The target is a PepSY domain-containing protein.

Target sequence: MYGNYYHVPGPMTRQRVSMQQAQEIALARVPGQIVHVDMDLEHGVLVYEIFILTSDNRLFEVEILAKSGRILKVEEEDDAD

Starting minibinder sequence: KKTLEQQLQILIIILRKKSKRLTARVVNAINNGDSKEKVRAATQKLIDVVEYALRKIAATIEKILQ

Structure prediction before any mutation:
């Protein structure tokens, strides 16, 4: 039997990144513990918002484009503001 | 626990940031002349996020008090 069990889309038609994949991407950039996640639709663009607490107790937000997995923003949160 | 108090602090920081971001989105939608549907949707997202965050904060405080 010869054939693809799964249809593999070409590079230009890559499927949307899942929340779990986005969490993996975020953790690779900012190692730590995920403490909050959200999805947000902004200007017709779906973005994952992933908040990570590092081992030295710094809080980061990582924003990831759902379409590609591209990191749009890495921003440290400051309690003083 | 220290973990519960830390969770509370984190929830407050996230609420502060997301409410500021979403409030600016509503104001920008109005200033840009966006459709009524877009303004209402932005407002509803702000309401939903703030409401959820306050409920989680209250629940965390109740756990701390036990």
């Amino acid at each position: 039997m010869y054939g693809n069990y799964y249809h593999v889309p070409g590079p230009m038609t890559r499927q949307r990144v899942s929340m779990q994949q986005a969490q993996e991407i975020a953790l690779a950039r900012v190692p730590g513990q995920i403490v909050h996640v959200d999805m947000d639709l902004e200007h017709g663009v779906l973005v994952y918002e992933i908040f990570i607490l590092t081992s030295d107790n710094r809080l980061f937000e990582v924003e990831i484009l759902a379409k590609s997995g591209r990191i749009l923003k890495v921003e440290e949160e400051d309690d003083a503001d | 626990k220290k973990t519960l108090e830390q969770q509370l602090q984190i929830l407050i920081i996230i609420l502060r940031k997301k409410s500021k971001r979403l409030t600016a989105r509503v104001v920008n939608a109005i200033n840009n002349g966006d459709s009524k549907e877009k303004v209402r949707a932005a407002t509803q997202k702000l309401i939903d996020v703030v409401e959820y965050a306050l409920r989680k904060i209250a629940a965390t405080i109740e756990k701390i008090l036990q």

Every structure and binding outcome here is computed, and none is measured.

Of the starting design and its Lys18 to Leu variant, the better predicted binder is the starting design, by far. In the binder's first helix, Lys18 forms salt bridges with target Asp38 and Glu49. Leucine offers these carboxylates no charge to pair with, which may explain why the variant cannot be placed reliably on the target. The starting sequence remains the working design.

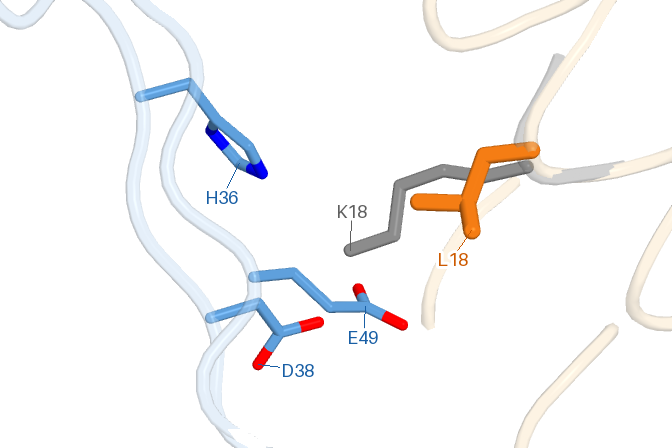
Lys18 to Leu, laid onto the earlier pose, with the old side chain gray, the new one orange, and target His36, Asp38 and Glu49 blue. Here and below, any dashes link polar atoms that lie close in one sampled model; only those that persist from model to model count as bonds in the text.

Arg21 to Lys probably leaves the binder holding the target more tightly. The first-helix arginine pairs with target Glu49, Glu61 and Glu63, but lies near the like charge of target Lys73. Lysine trades Glu61 for target Asp40 and Glu42 and avoids Lys73, while binder Arg25 stops resting against Glu42. Relief of repulsion may contribute to the gain. Lys21 enters the working design.

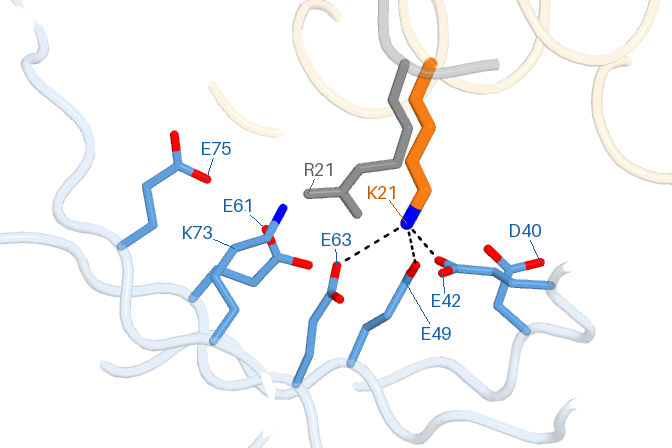
Arg21 to Lys, among target Asp40, Glu42, Glu49, Glu61, Glu63 and Lys73.

Lys2 to Pro likely leaves complex formation unaffected. Lys2, in the binder's N-terminal loop, has no lasting partner, whereas proline lies against target Leu53. Elsewhere, binder Lys17 loses target Phe51 and binder Lys21 loses target Glu63, perhaps offsetting the new contact. The edit is set aside.

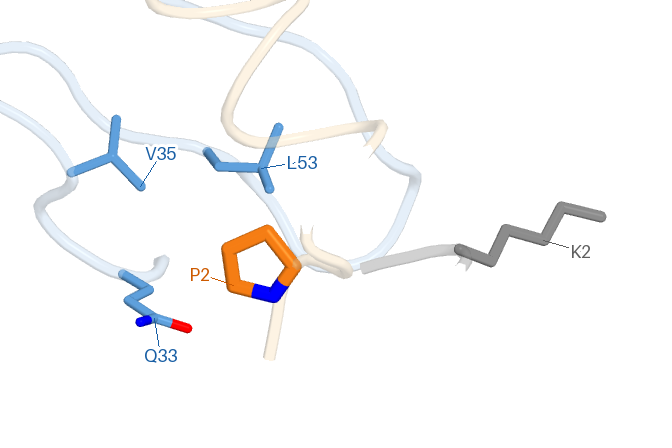
Lys2 to Pro, with the old binder laid onto the new pose, near target Gln33, Val35 and Leu53.

For Lys17 to Arg, the predicted verdict is an impaired binder. Both side chains reach from the first helix to pair with target Glu61, Glu75 and Glu77, but the larger arginine also approaches target Lys73. Binder Ile13 loses target Asp79, and binder Lys45 loses its salt bridge to target Asp38. Bulk and repulsion may outweigh arginine's broader packing, and Lys17 stays.

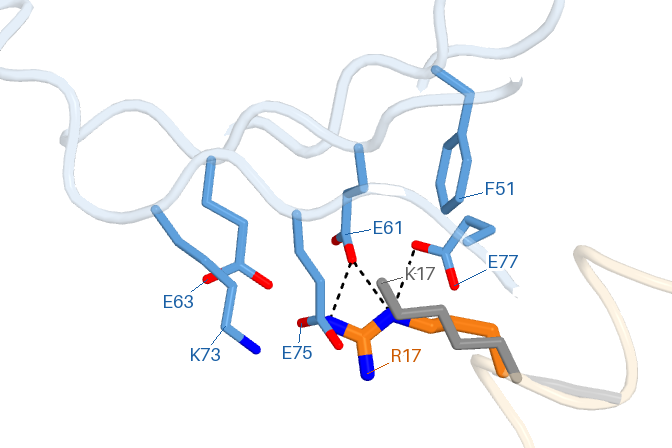
Lys17 to Arg, with target Phe51, Glu61, Lys73, Glu75 and Glu77.

Relative to the working design, Ile10 to Phe is predicted to weaken the association. Either residue sits in the first helix against target Leu53 and Leu59. With the ring present, binder Ile14 gains Leu59 and binder Lys56 gains hydrogen bonds to target Val35 and His36, but binder Ile13, Lys17 and Lys21 lose target Leu59, Phe51 and Glu63, respectively. The ring may be displacing its neighbors, and it is not kept.

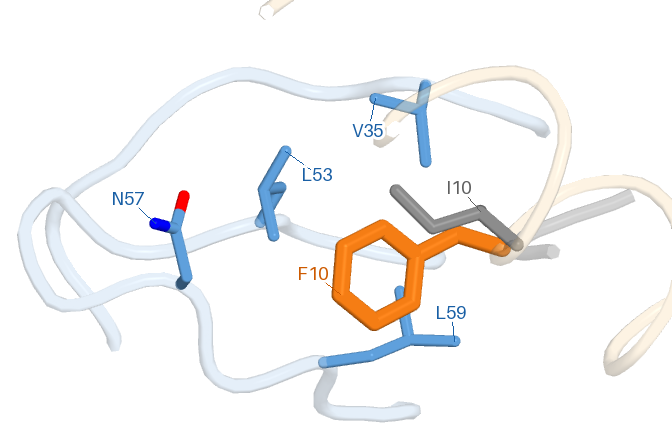
Ile10 to Phe, beside target Val35, Leu53, Asn57 and Leu59.

Together, Gln9 to Asn, Ile10 to Trp, Lys17 to His and Lys18 to His greatly reduce predicted affinity. No dependable model of this complex emerges. Histidine, mostly neutral, is probably a poor replacement for lysines that pair with target Asp38, Glu49, Glu61, Glu75 and Glu77, and tryptophan may crowd target Leu53 and Leu59. Binder Gln9 has no regular partner to lose. No single edit can be blamed, and all are dropped.

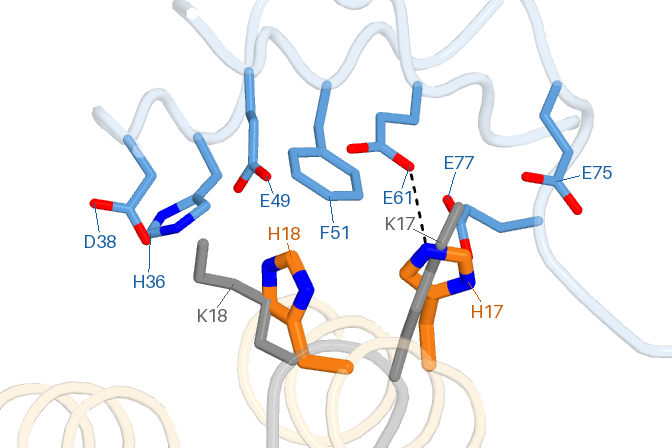
Lys17 to His and Lys18 to His, with target Asp38, Glu49, Glu61, Glu75 and Glu77.

Between the working design and its Arg16 to Lys variant, neither is the better predicted binder. This first-helix arginine only grazes target Asp81, and lysine similarly skims target Asp79 and Asp81. Keeping the charge at such a peripheral site plausibly changes little. The working design retains Arg16.

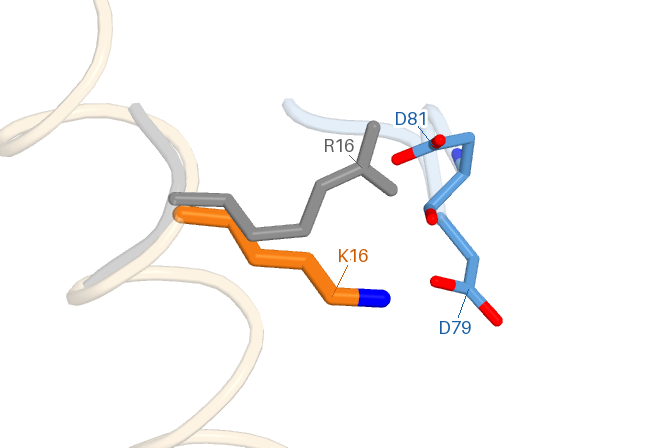
Arg16 to Lys, near target Asp79 and Asp81.

Ile14 to Val probably leaves the binder attached less tightly. Both residues, midway along the first helix, contact target His36 and Phe51. Valine is shorter by a methylene group and may cover those rings less fully, although the unchanged partners do not establish this. Ile14 stays.

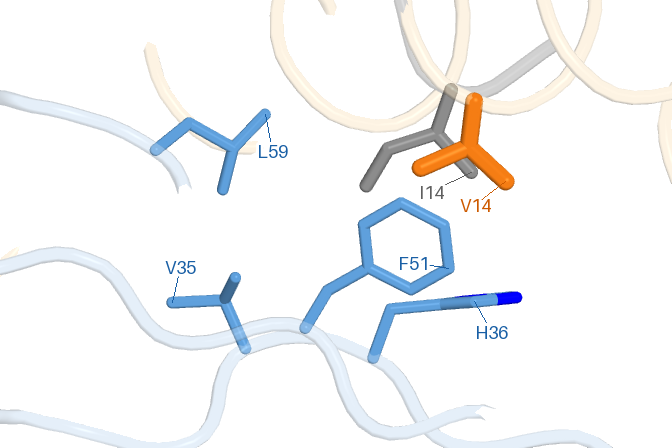
Ile14 to Val, with target Val35, His36, Phe51 and Leu59.

Gln6 to Ile likely disfavors complex formation. Near the start of the first helix, the glutamine amide makes a hydrogen bond to target Asn57. Isoleucine's side chain cannot, and it merely brushes Asn57 and target Leu53. The edit appears to give up a polar contact for little packing in return, and it is discarded.

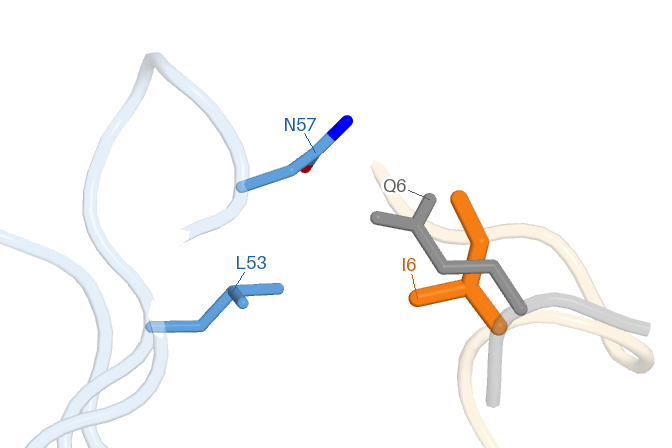
Gln6 to Ile, beside target Leu53 and Asn57.

For Ile10 to Ala, the computed verdict is an improved binder. Alanine still touches target Leu53 and Leu59. Binder Ile14 now reaches Leu59, binder Lys56 bonds to the backbone of target Val35, and binder Gln6 exchanges its hydrogen bond to target Asn57 for packing. Binder Lys17 and Lys21 lose target Phe51 and Glu63, respectively. Several of these shifts also accompany phenylalanine, so they cannot alone explain the gain; a small side chain may simply let the helix sit more comfortably. Ala10 is carried forward.

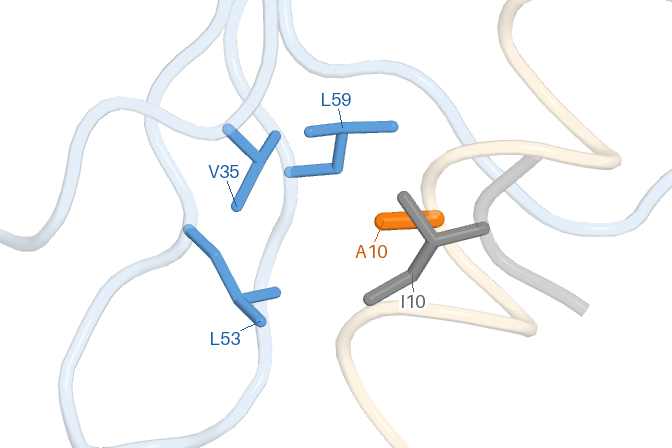
Ile10 to Ala, with target Val35, Leu53 and Leu59.

Compared with the working design, Ala53 to Leu strengthens the modelled association. This alanine, in the binder's second helix, makes no consistent contact, whereas leucine reaches target His36. The longer nonpolar side chain presumably buries part of the imidazole ring. Binder Leu53 joins the working design.

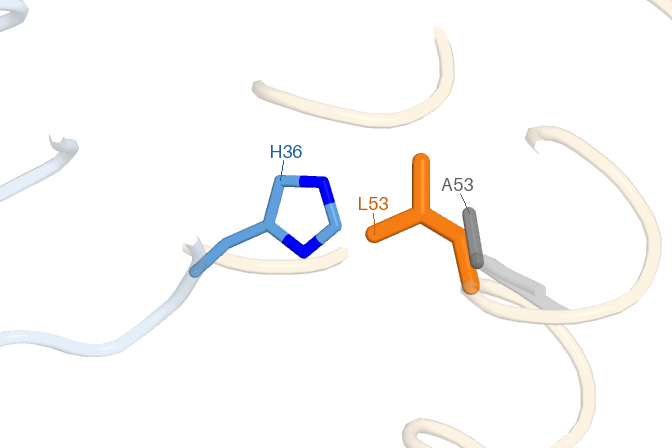
Binder Ala53 to Leu, next to target His36.

Gln7 to Ser is predicted to be an affinity-neutral edit. The first-helix glutamine makes a hydrogen bond to target Gln33, while the shorter serine has only a glancing contact with target Leu53. That bond seems to be worth little, perhaps because water can replace it. Gln7 is retained.

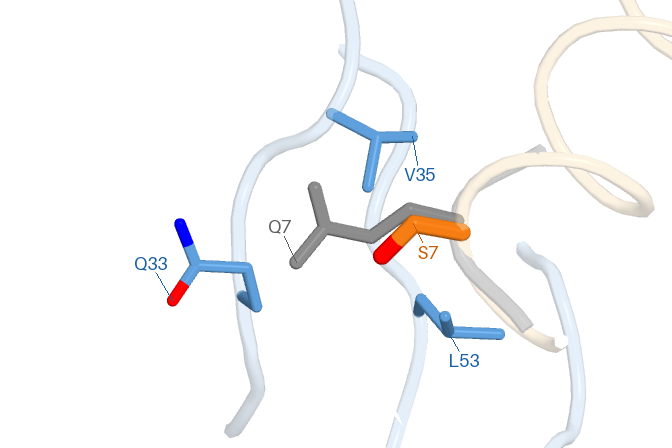
Gln7 to Ser, near target Gln33, Val35 and Leu53.

Of the working design and its Ile13 to Met variant, neither is expected to bind better. From the first helix, isoleucine lies against target Leu59, Asp78 and Asp79. Methionine exchanges Asp79 for target Glu77 and keeps the rest, suggesting that either nonpolar chain can cover this patch. Ile13 stays.

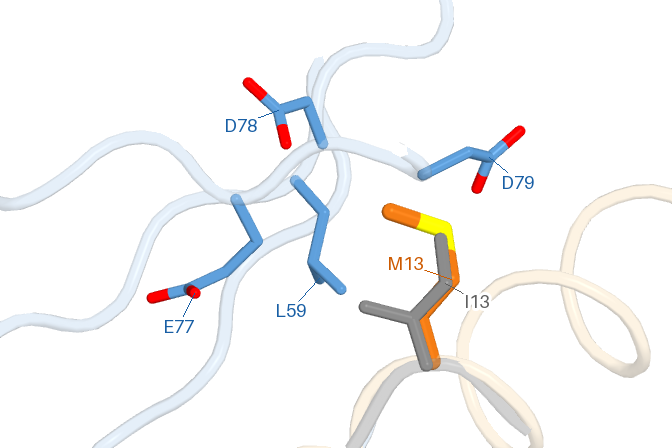
Ile13 to Met, with target Leu59, Glu77, Asp78 and Asp79.

Editing binder Leu53 to Phe probably loosens the hold on the target. Phenylalanine still meets target His36, and binder Lys18 gains contact with target Phe51. Along the second helix, however, Lys45 loses its bonds to target Asp38 and the Met39 backbone, and Lys56 loses its hydrogen bond to His36. The rigid ring may push this helix out of position. Leucine is kept.

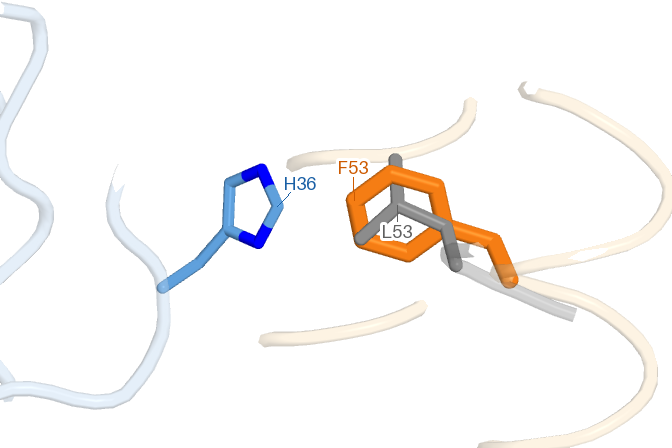
Binder Leu53 to Phe, next to target His36.

The combination of Gln6 to Lys, Lys45 to Asn, Val49 to His and Leu53 to His in the binder likely disfavors complex formation. Lys6 still contacts target Asn57, His53 still meets target His36, and position 49 remains marginal. Asn45, shorter and uncharged, gives up the salt bridge to target Asp38 and the hydrogen bond to the backbone of target Met39, while binder Ala10 loses target Leu53. These losses are plausible causes, but the edits are not separated. None is adopted.

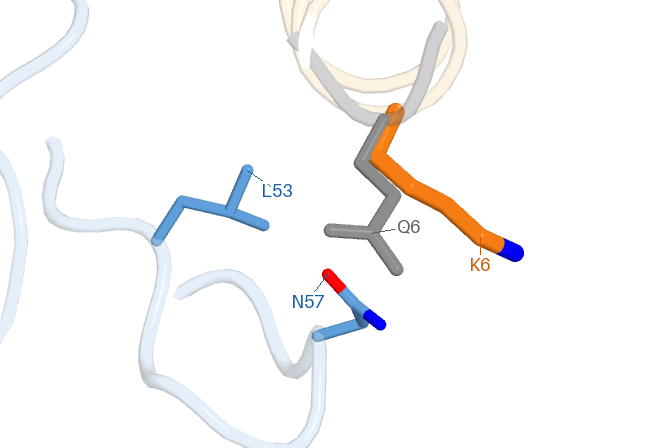
Gln6 to Lys, beside target Leu53 and Asn57.

For Gln9 to Tyr, Ile13 to Arg, Lys17 to Asn and Lys18 to His together, the predicted verdict is a severely impaired binder. Tyr9 loses a hydrogen bond to target Asp79, and Arg13 keeps target Leu59 and Asp79 but not Asp78. The lysines' salt bridges give way to hydrogen bonds, from Asn17 to target Glu77 and from His18 to target Asp38 and Glu49. Binder Lys21 also loses target Glu42. Neutral partners seem insufficient for this acidic surface, though each edit's share is unknown. The working design is unchanged.

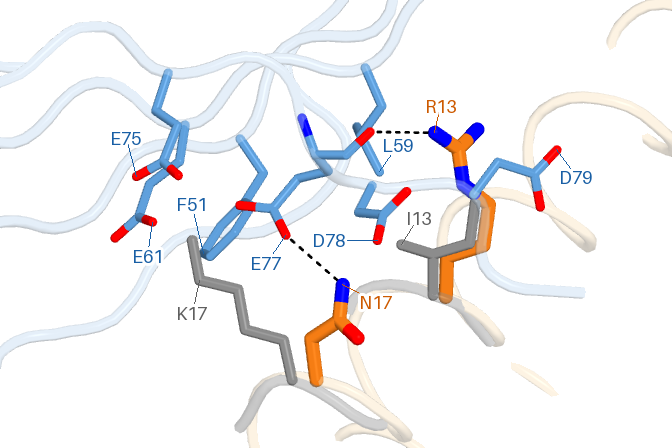
Ile13 to Arg and Lys17 to Asn, with target Leu59, Glu61, Glu75, Glu77, Asp78 and Asp79.

Relative to the working design, Lys2 to Pro, Gln9 to Arg, Arg16 to Glu and Tyr52 to Val jointly strengthen the predicted association. Pro2 rests on target Leu53. Arg9 turns a hydrogen bond with target Asp79 into a salt bridge, while position 16 gives up its own bridge to Asp79 and lies against target Ala80. In the second helix, Val52 scarcely reaches target His36, which the tyrosine contacts. Proline alone is neutral in an earlier design, so the gain may involve the other edits, but it can be credited only to the set. All are carried forward.

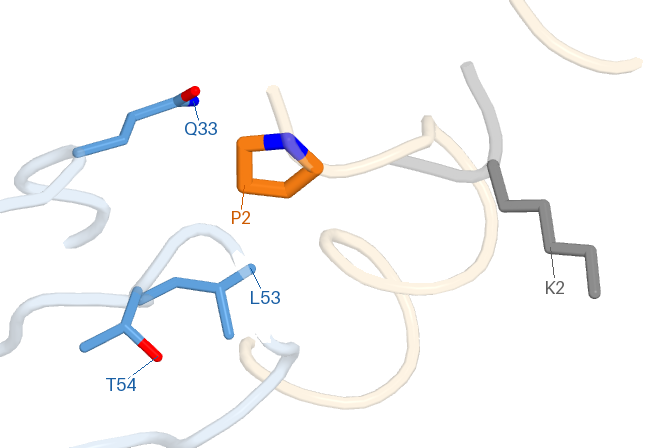
Lys2 to Pro, with the old binder laid onto the new pose, near target Gln33, Leu53 and Thr54.

Lys18 to Gly is computed to be a strongly affinity-reducing edit. In the working design, Lys18 pairs with target Asp38, Asp40 and Glu49. Glycine loses these bridges, and the binder adopts a different pose in which Gly18 just grazes target Glu77. As with leucine, the missing charge is a likely cause, and glycine may also destabilize the helix. Lys18 stays.

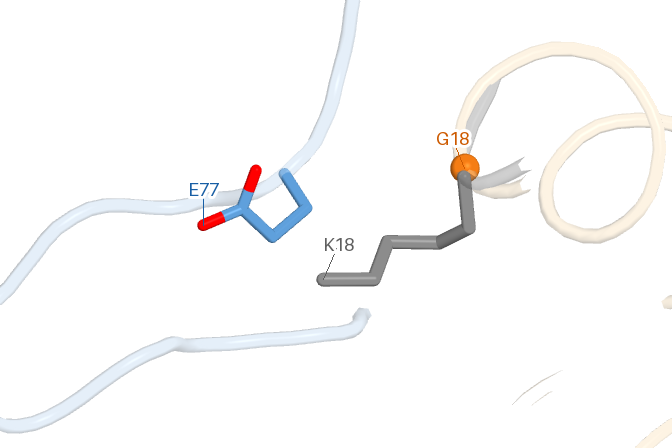
Lys18 to Gly, with the old binder laid onto the new pose, near target Glu77.

The best design overall carries Lys2 to Pro, Gln9 to Arg, Ile10 to Ala, Arg16 to Glu, Arg21 to Lys, Tyr52 to Val and Ala53 to Leu, and is predicted to bind far better than the start.

Its sequence: KPTLEQQLRALIIILEKKSKKLTARVVNAINNGDSKEKVRAATQKLIDVVEVLLRKIAATIEKILQ

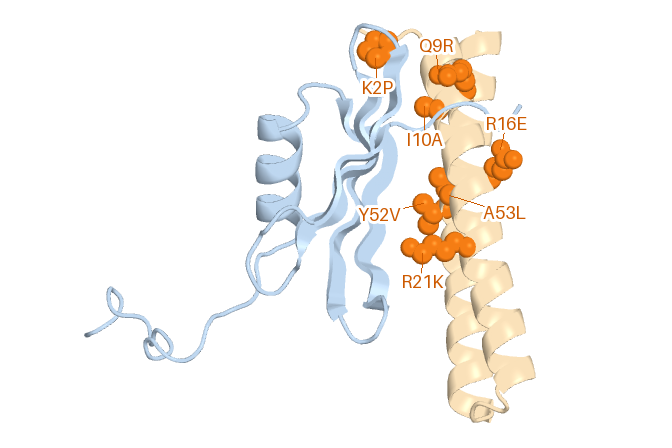
The whole final complex, with the target pale blue, the binder pale orange, and side chains that differ from the start as orange spheres.

Against this target, the predictions favor a helix that presents positive charge to the acidic strands. Binder Lys18 faces target Asp38, Asp40 and Glu49, and every design that replaces it fares far worse. Binder Lys17 serves target Glu61, Glu75 and Glu77, and binder Lys21 serves target Asp40, Glu42 and Glu49. At both 17 and 21, lysine is preferred to arginine, which comes close to target Lys73.

Beside these charges, the predictions favor nonpolar side chains of matched size: a small alanine at 10 against target Leu53 and Leu59, isoleucine over valine at 14 against target His36 and Phe51, and leucine over alanine or phenylalanine at binder position 53 against His36. Binder Gln6, Lys45 and Lys56 supply supporting contacts, as does Arg9 within its set of edits, while positions 7, 13 and 16 tolerate the conservative replacements tried. The edits to avoid are those that neutralize the central lysines, put large rings at binder positions 10 or 53, or trade the amide at position 6 for a nonpolar chain.